# A nanobody on the sheet of an I36 family protein

The surface this nanobody covered was a stretch of beta sheet and its bordering loops, on a Nonomuraea protein of peptidase inhibitor family I36. Glutamates and arginines lay side by side on the strands, among the rings of tryptophan, tyrosine and histidine.

Target sequence: MNLSRSTAVALAAIAMTGPLLSTAGPAAARSASAWNCTSLSGSSDSTSDKGGRDVWAECHKGNEWVRAYFRAYKETLELEDHHGSDPNSVVAYLTVAGVGTARFEGAGLRDRSYDEGKAVSVKVCTSDSSTKVCHTQGGGRT

Starting nanobody: EVQLVESGGGVVQPGGSLRLSCVASRITSSLDQMAWYRQTPGNQRDWLATIYSNDITFYADSVKGRFTVSRDNAKNTVYLQMNSLRPEDTALYYCRDRIHDYWGQGTLVTVSS

Predicted complex (target, then binder):
């Protein structure tokens, strides 16, 4: 049961034009298929918690994205997972100076209580898998 | 303080269109990380679309191809154009400033025959 033989004849004709395969798609596909974790990540002064600083790590690829957002006000971490092509959950790590690192898996809003004035960084990973892409963003403060 | 006012909601038949507006006051001249959400009773707010100041946009799978987010910095306004509306699009629609974590009061969209 090997019906691919008649398909192989047609593919052989396409294969003979294989060296002329346009590179237009690869350049665009590589740009669209690569995760960008820097252009939309950042930190800023909190408008609601004087002296505090928010920090967020965001990775995107095409229309897919994941984000971990620490807000100094009420000390919340918001995890968003719009990586629908990967069934594994987004993962984030919240690191607070003098306290340590907490791991969070899956979208949702969390809150924790910390002493004020501690440096904060967040790390977001696109999934809980060996092929994940991660980014750490600093500049937060409780 | 940031103030966001949504408008443009209403009643429309399935397959119809609406354009929502979100006018922002006291925000910088380049609207950044502005997003639309919607909420049905008893549920969490669902993200729909985000627009960044560099014109990068993202859409939830449920609305991609039907909804378009845009902005007009001169008017301090973000828009959500909603086409091919379905009964499941019935919700209270919110604009959010994701940097300052401020929400508008919402505008109701009802899609029913």
């Amino acid at each position: 049961m090997n019906l691919s033989r008649s398909t192989a004849v047609a593919l052989a004709a396409i294969a003979m034009t294989g060296p002329l395969l346009s590179t237009a798609g690869p350049a665009a596909a590589r740009s669209a298929s690569a995760w960008n974790c820097t252009s939309l990540s950042g930190s800023s002064d909190s408008t609601s918690d004087k002296g505090g600083r928010d920090v967020w790590a965001e990775c995107h690829k095409g229309n897919e994205w994941v984000r971990a957002y620490f807000r100094a006000y009420k000390e919340t971490l918001e995890l968003e997972d719009h990586h629908g092509s990967d069934p594994n959950s987004v993962v984030a790590y919240l690191t607070v100076a003098g306290v340590g690192t907490a791991r969070f898996e899956g979208a949702g809003l969390r809150d924790r209580s910390y002493d004020e004035g501690k440096a904060v960084s967040v790390k977001v990973c696109t999934s809980d898998s060996s092929t994940k892409v991660c980014h750490t963003q600093g500049g937060g403060r409780t | 303080e940031v103030q966001l006012v949504e408008s443009g909601g209403g009643v429309v038949q399935p397959g119809g269109s609406l354009r929502l507006s979100c006018v922002a006051s006291r925000i910088t001249s380049s609207l950044d990380q502005m997003a639309w959400y919607r909420q049905t009773p008893g549920n969490q707010r669902d993200w729909l679309a985000t627009i960044y100041s560099n014109d990068i946009t993202f859409y939830a799978d449920s609305v991609k191809g039907r909804f378009t987010v845009s902005r007009d910095n001169a008017k301090n306004t973000v828009y959500l154009q909603m086409n091919s509306l379905r009964p499941e699009d019935t919700a209270l629609y919110y604009c959010r400033d994701r940097i300052h974590d401020y929400w508008g009061q919402g505008t109701l969209v009802t899609v029913s025959s």

All structures and outcomes here were computed predictions, and none was measured in a lab. Residues are numbered sequentially along each chain, without an antibody numbering scheme. In each round, a script made substitutions in the incumbent, the best design up to that point.

## The binding loops across the sheet

Round 1 put asparagine in place of Gln33 in the binder's CDR1 loop and leucine in place of Arg98 in CDR3. Predicted affinity fell. Gln33 had hydrogen bonded to the target's Arg67, while Arg98 had lain against that same arginine and formed a salt bridge with target Glu80. The variant could not be placed reliably on the target. A shorter amide may have fallen short of its partner, and leucine cannot form a salt bridge, so either change could have been responsible.

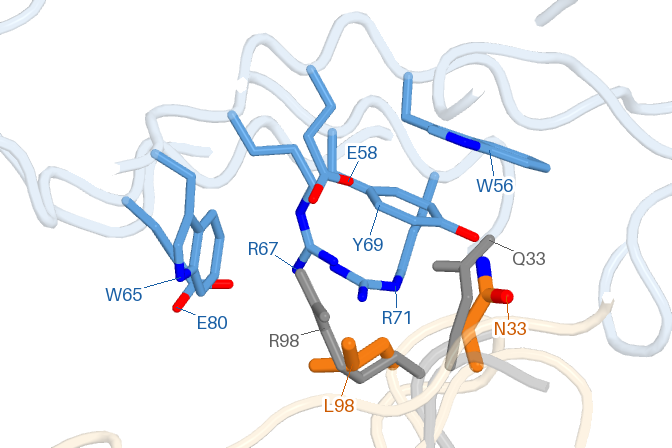
Leucine in place of Arg98 and asparagine in place of Gln33, with old side chains gray, new ones orange and target residues, including Arg67 and Glu80, blue. Throughout, dashed lines are the polar contacts of just the one model drawn; the discussion ignores those that don't recur across predictions.

Round 2 tried tryptophan in place of Asn54 and leucine in place of Phe58, both in CDR2. The variant was predicted to bind more weakly than the starting design. Asn54 had only grazed target Leu40, whereas Phe58 had rested against the target's Leu40, His60, Asn63 and Trp65. With no dependable pose to inspect, lost ring packing and crowding by the tryptophan were both possible causes.

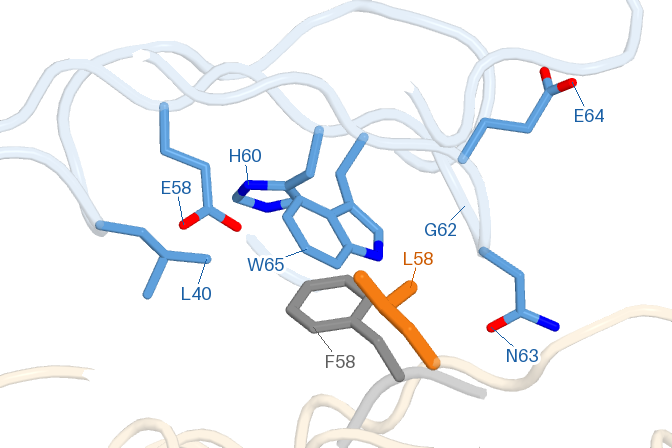
Leucine in place of Phe58, near target Leu40, His60, Asn63 and Trp65.

In round 3, CDR3 received tyrosine in place of Arg96 and glycine in place of Arg98, and predicted affinity decreased. These arginines had paired with the target's Glu78 and Glu80, respectively, although each also sat near a target arginine. Without them, the binder's position was uncertain. Their salt bridges may have been worth more than any relief from repulsion, and glycine may also have loosened the loop.

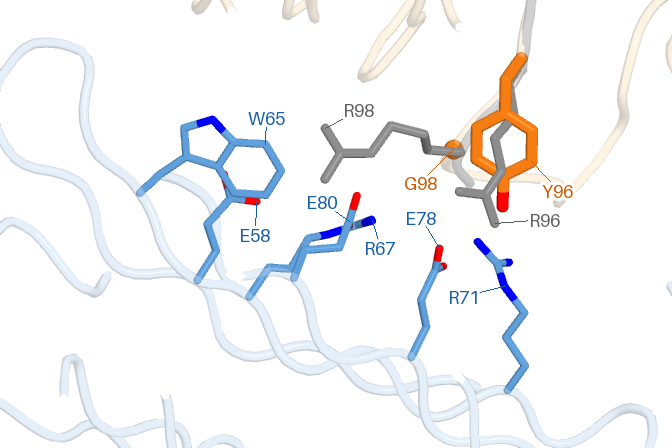
Tyrosine in place of Arg96 and glycine in place of Arg98, overlaid on the earlier pose near target Arg67, Arg71, Glu78 and Glu80.

Round 4 combined aspartate in place of Phe58 with glutamate in place of Asp101 in CDR3. Predicted affinity fell, leaving the starting design as the incumbent. Asp101 had lain against target Arg71, and glutamate kept its charge on a longer arm. The other substitution traded a well-packed ring for a small acid that is costly to bury. No convincing complex emerged to show which mattered more.

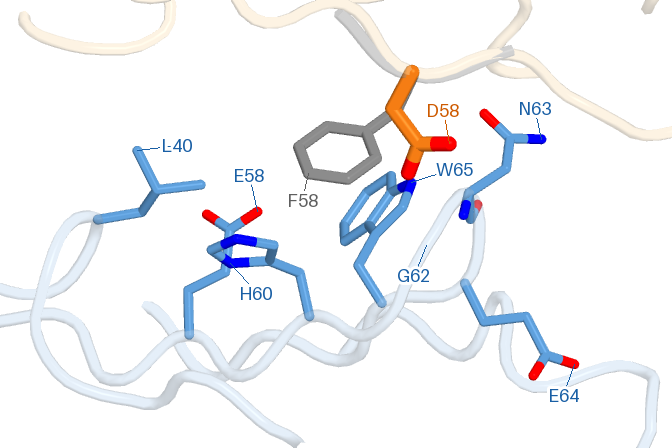
Aspartate in place of Phe58, overlaid on the earlier pose near target Leu40, His60 and Trp65.

Round 5 put asparagine in place of both Leu31 in CDR1 and Tyr52 in CDR2. Predicted affinity rose sharply, and this variant became the incumbent. Leu31 had lacked a steady partner, but Asn31 hydrogen bonded to the backbone of target Ser43 and leaned on target Trp56. Tyr52 had touched the target's Leu40 and bonded to its Glu58, whereas Asn52 bonded to the backbone of target Ser39. Small amides suit the exposed backbone of a loop, which may explain the pair's benefit.

The whole binder also shifted. Its Gln33 left target Arg67 for Leu40, and its framework Trp47 reached target His60. Binder Ile56 and Phe58 lost touch with target Leu40 and Asn63, respectively.

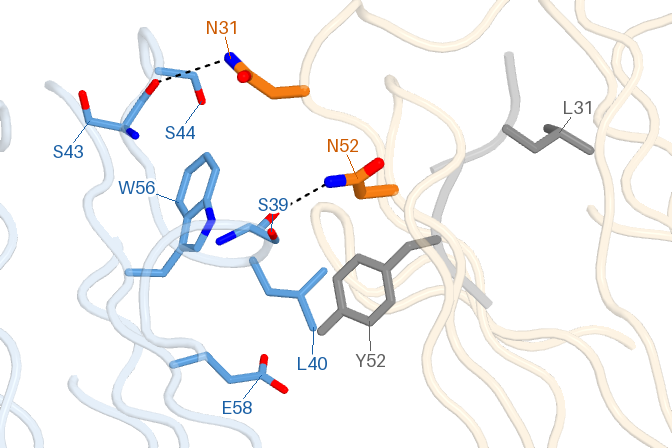
Asparagine in place of Leu31 and of Tyr52, near target Ser39, Leu40, Ser43, Trp56 and Glu58.

## CDR3 and the charged strands

Round 6 introduced lysine in place of Arg98 and glutamate in place of Asp101. The result was predicted to bind far more weakly than the new incumbent. In the shifted pose, Arg98 had formed a salt bridge with target Glu58, lain along target Arg67 and made a backbone hydrogen bond to it. Asp101 had sat near the like charge of target Glu78. Both charges were conserved, yet the variant found no reliable placement, suggesting that side chain shape and reach mattered too.

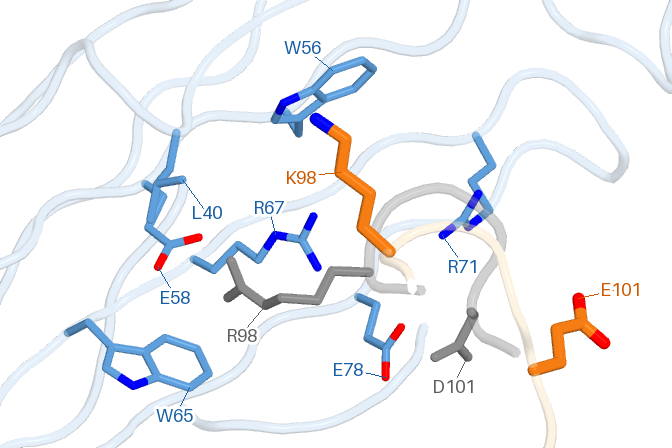
Lysine in place of Arg98 and glutamate in place of Asp101, overlaid on the earlier pose near target Glu58, Arg67 and Glu78.

With leucine in place of Asn52 and isoleucine in place of Arg96, round 7 saw predicted affinity fall steeply. Asn52 had bonded to the backbone of target Ser39, and Arg96 had by then paired with target Glu80. Hydrocarbon side chains can supply neither interaction, a plausible reason why the prediction settled on no clear arrangement.

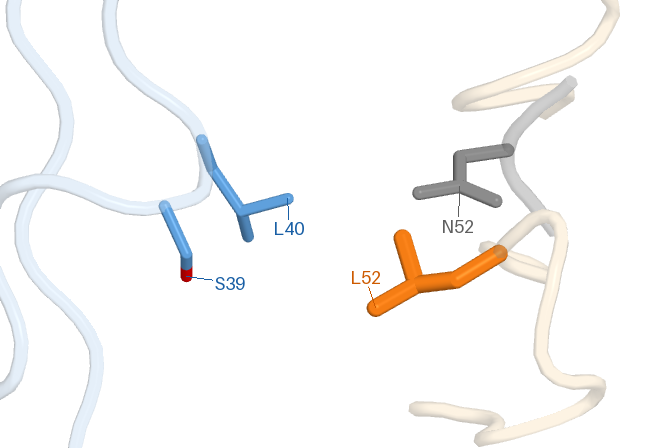
Leucine in place of Asn52, beside target Ser39 and Leu40.

Round 8 tested asparagine in place of Tyr59 in CDR2 and lysine in place of His100 in CDR3. Predicted affinity decreased greatly. Before and after, position 59 only brushed the target loop around Gly62, and position 100 only brushed target Arg71. Elsewhere, hydrogen bonds disappeared between binder Asn31 and target Ser43, and between binder Asp61 and target Asn63. The local contacts did not explain so large a loss, which may have been indirect.

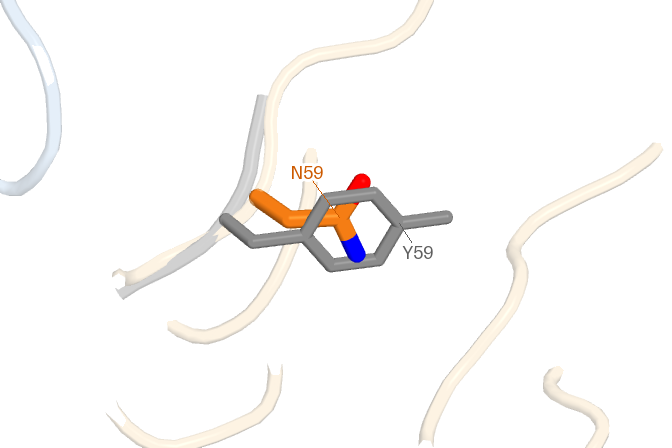
Asparagine in place of Tyr59, with no target residue near enough to be drawn.

Round 9 made a single substitution, leucine in place of Asp101. Predicted affinity increased, and the leucine was carried forward. Where the aspartate had sat near the negative charge of target Glu78, leucine nestled against the target's Tyr69 and Arg71. An aromatic ring and the carbon stem of an arginine both offer nonpolar surface, so the gain probably reflected added packing, less repulsion or both. It came despite the loss of a backbone hydrogen bond between binder Ile99 and target Arg71.

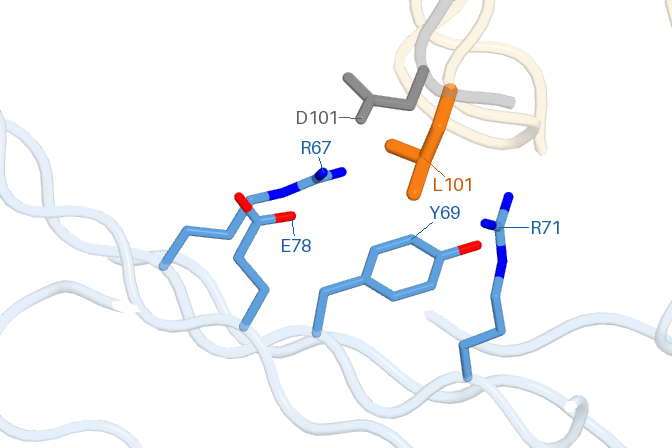
Leucine in place of Asp101, near target Arg67, Tyr69, Arg71 and Glu78.

## CDR2 and the target's loops

Round 10 brought glutamine in place of Phe58 and phenylalanine in place of Tyr102 in CDR3. This variant was predicted to bind more tightly and took over as the incumbent. Phe58 had been lying against the target's Asn36, Ser39, Leu40 and His60. Gln58 instead hydrogen bonded to the backbone of target Gly62 and rested on target Asn63, a polar turn that seemed to suit an amide. Phe102 skimmed target Thr47, where the tyrosine had made no steady contact.

The pose moved again, letting the binder's framework Tyr37 touch and hydrogen bond to target Glu80. Binder Asn52 exchanged its bond to target Ser39 for contact with Leu40, while binder Trp47 and Thr50 drew away from target His60 and Leu40, respectively. The gain could not be assigned to either substitution alone.

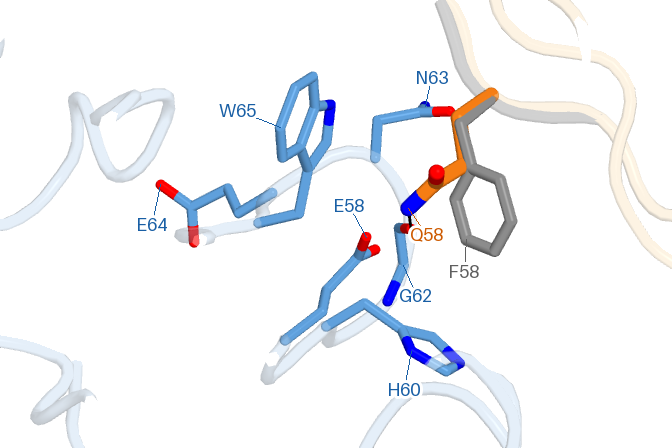
Glutamine in place of Phe58, with the old binder overlaid on the new pose near target His60, Gly62 and Asn63.

Round 11 put tyrosine in place of Asn52 and phenylalanine in place of Gln58, restoring both original rings. Predicted affinity fell a long way. Tyr52 kept contact with target Leu40 and added hydrogen bonds to target Glu58 and His60. Phe58 lay against the target's Leu40, His60 and Gly62, but lacked the glutamine's hydrogen bond. Meanwhile, binder Gln33 lost hold of target Leu40 and Arg67, binder Tyr37 no longer pressed against target Glu80, and binder Arg96 came near the like charge of target Arg67. The rings apparently made their contacts at the expense of the wider fit.

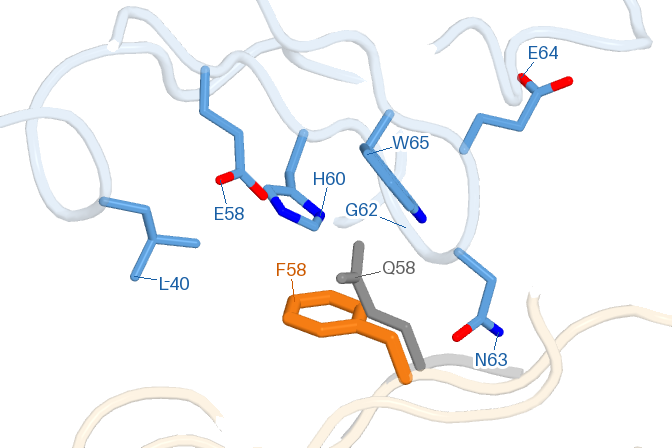
Phenylalanine in place of Gln58, near target Leu40, His60, Gly62 and Asn63.

## The middle of the sheet and its rim

In round 12, proline in place of Arg98 was the only change, and predicted affinity decreased sharply. The binder no longer had a well-defined position. Proline could not reproduce the arginine's salt bridge to target Glu58 or its long contact with target Arg67. It also lacks a backbone amide hydrogen and restricts the chain, so the damage may have involved both side chain and backbone.

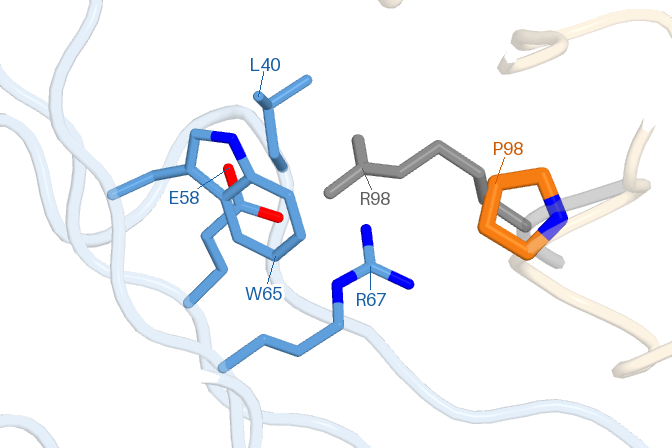
Proline in place of Arg98, overlaid on the earlier pose near target Glu58, Trp65 and Arg67.

Round 13 paired phenylalanine in place of Gln58 with proline in place of Arg98. The variant was predicted to bind much more weakly than the incumbent. It gave up the side chains that had bonded to target Gly62 and Glu58, and its pose was unresolved. Since the proline alone had caused a large loss, this said little about the phenylalanine.

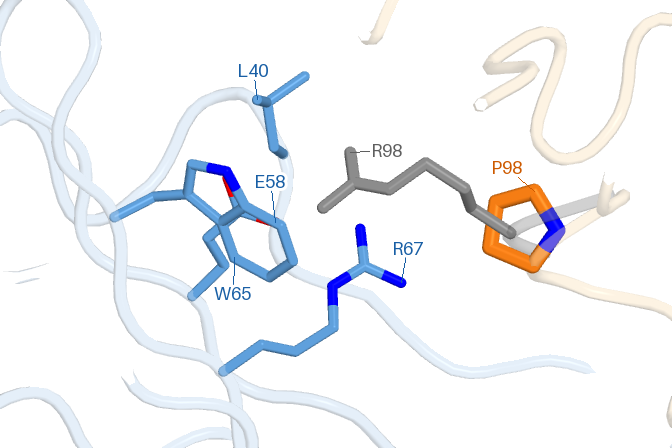
Proline in place of Arg98 in the paired variant, overlaid on the earlier pose near target Leu40, Glu58, Trp65 and Arg67.

Round 14 used proline in place of Gln33 and threonine in place of Ile99 in CDR3. Predicted affinity fell heavily. Gln33 had touched target Leu40 and hydrogen bonded to target Arg67, while Ile99 had rested on target Trp56 and made a backbone hydrogen bond to target Tyr69. No trustworthy complex was obtained, and either substitution could have been the cause.

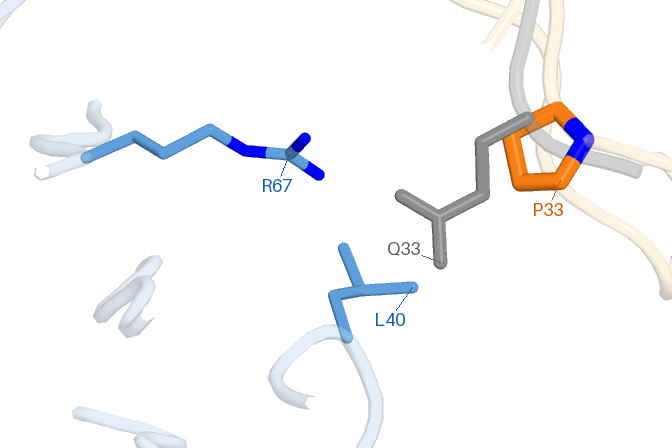
Proline in place of Gln33, overlaid on the earlier pose beside target Leu40 and Arg67.

Round 15 tried threonine in place of Ile99 by itself. The decrease in predicted affinity was large, and the binder's placement remained uncertain. Threonine branches as isoleucine does, but it is smaller and carries a hydroxyl group. It was probably a poor replacement for the nonpolar surface that had met the ring of target Trp56.

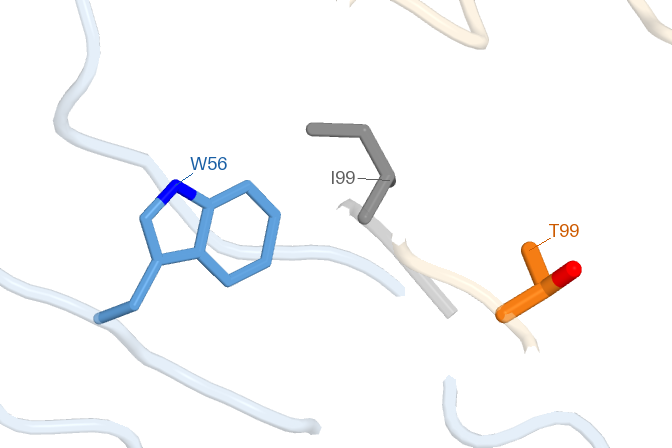
Threonine in place of Ile99, overlaid on the earlier pose beside target Trp56.

Round 16 combined tyrosine in place of Asn52 with threonine in place of Ile99, giving a design predicted to bind far more weakly. This time the binder adopted a shifted pose. Tyr52 stayed against target Leu40 and bonded to target Glu58, while Thr99 made a backbone hydrogen bond to target Arg71 and lacked the isoleucine's contact with target Trp56. Binder Arg98 gained a salt bridge to target Glu80, but binder Gln58 lost its bond to target Gly62, and binder Gln33 and Tyr37 lost packing. The new polar contacts seemingly did not compensate.

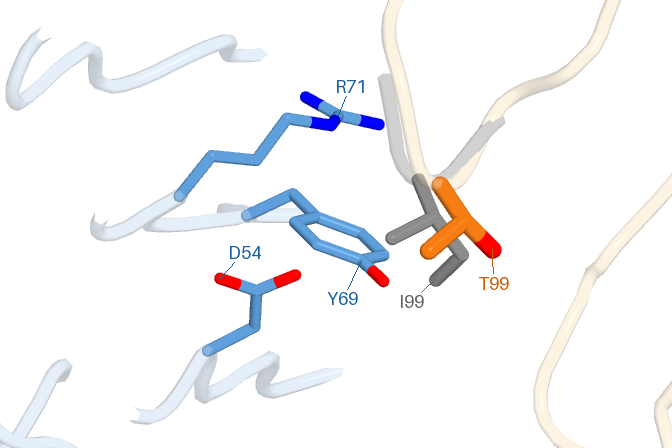
Threonine in place of Ile99, with the old binder overlaid on the new pose near target Asp54, Tyr69 and Arg71.

Round 17 put tryptophan in place of Gln58 and alanine in place of Tyr59. Predicted affinity fell sharply. Trp58 lay against target Leu40 and His60 and hydrogen bonded to the histidine, leaving behind the glutamine's contacts with target Gly62 and Asn63. Ala59 hardly reached target Asn63, with which Tyr59 had made a backbone hydrogen bond. Binder Gln33, Tyr37 and Asn52 also lost contacts, so releasing that turn may have disturbed the broader interface.

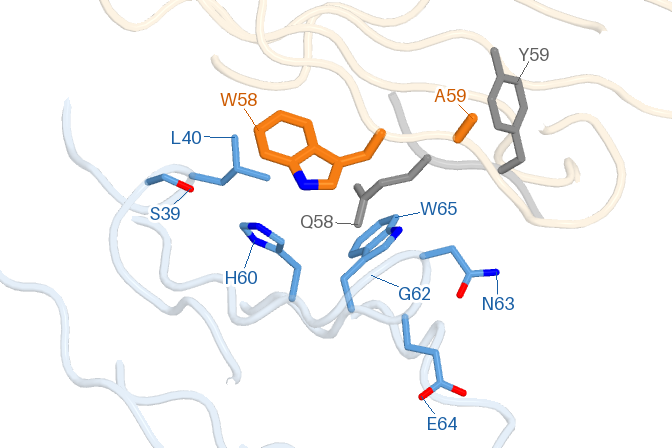
Tryptophan in place of Gln58 and alanine in place of Tyr59, near target Leu40, His60, Gly62 and Asn63.

## The interface as a whole

The best design was the incumbent from round 10, predicted to bind far more tightly than the starting nanobody and modelled with a confident interface. It carried asparagine in place of Leu31 and Tyr52, glutamine in place of Phe58, leucine in place of Asp101 and phenylalanine in place of Tyr102.

Final nanobody: EVQLVESGGGVVQPGGSLRLSCVASRITSSNDQMAWYRQTPGNQRDWLATINSNDITQYADSVKGRFTVSRDNAKNTVYLQMNSLRPEDTALYYCRDRIHLFWGQGTLVTVSS

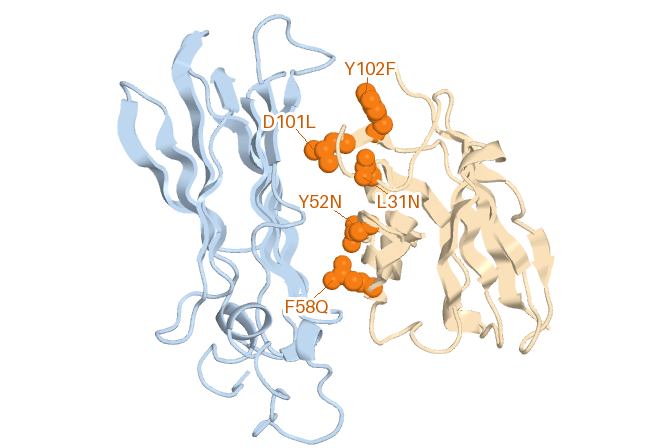
The final complex, with the target pale blue, the binder pale orange and side chains that differ from the start shown as orange spheres.

The predictions favored a CDR3 that matched the sheet's mixed chemistry. Binder Arg96 paired with target Glu78 and Glu80, and binder Arg98 with target Glu58. Beside them, nonpolar Ile99 covered target Trp56, and Leu101 met target Tyr69 and Arg71. Backbone hydrogen bonds ran along this stretch of the loop. The evidence was most direct at positions 98, 99 and 101, each of which was changed alone.

Around that core, the predictions favored amides at binder positions 31, 33, 52 and 58, though these were only ever changed in pairs. Gln33 and Asn52 met target Leu40, and Gln58 joined Tyr59 on the target's turn at Gly62 and Asn63. The framework contributed Tyr37 against target Glu80 and Trp47 against target Trp65 and His82.

The models disfavored proline at binder position 98, threonine at 99 and, compared with leucine, aspartate at 101. They also disfavored variants that replaced either of the two bridging arginines, or that put large rings at 52 or 58 once the amides were there, even when those rings made new hydrogen bonds.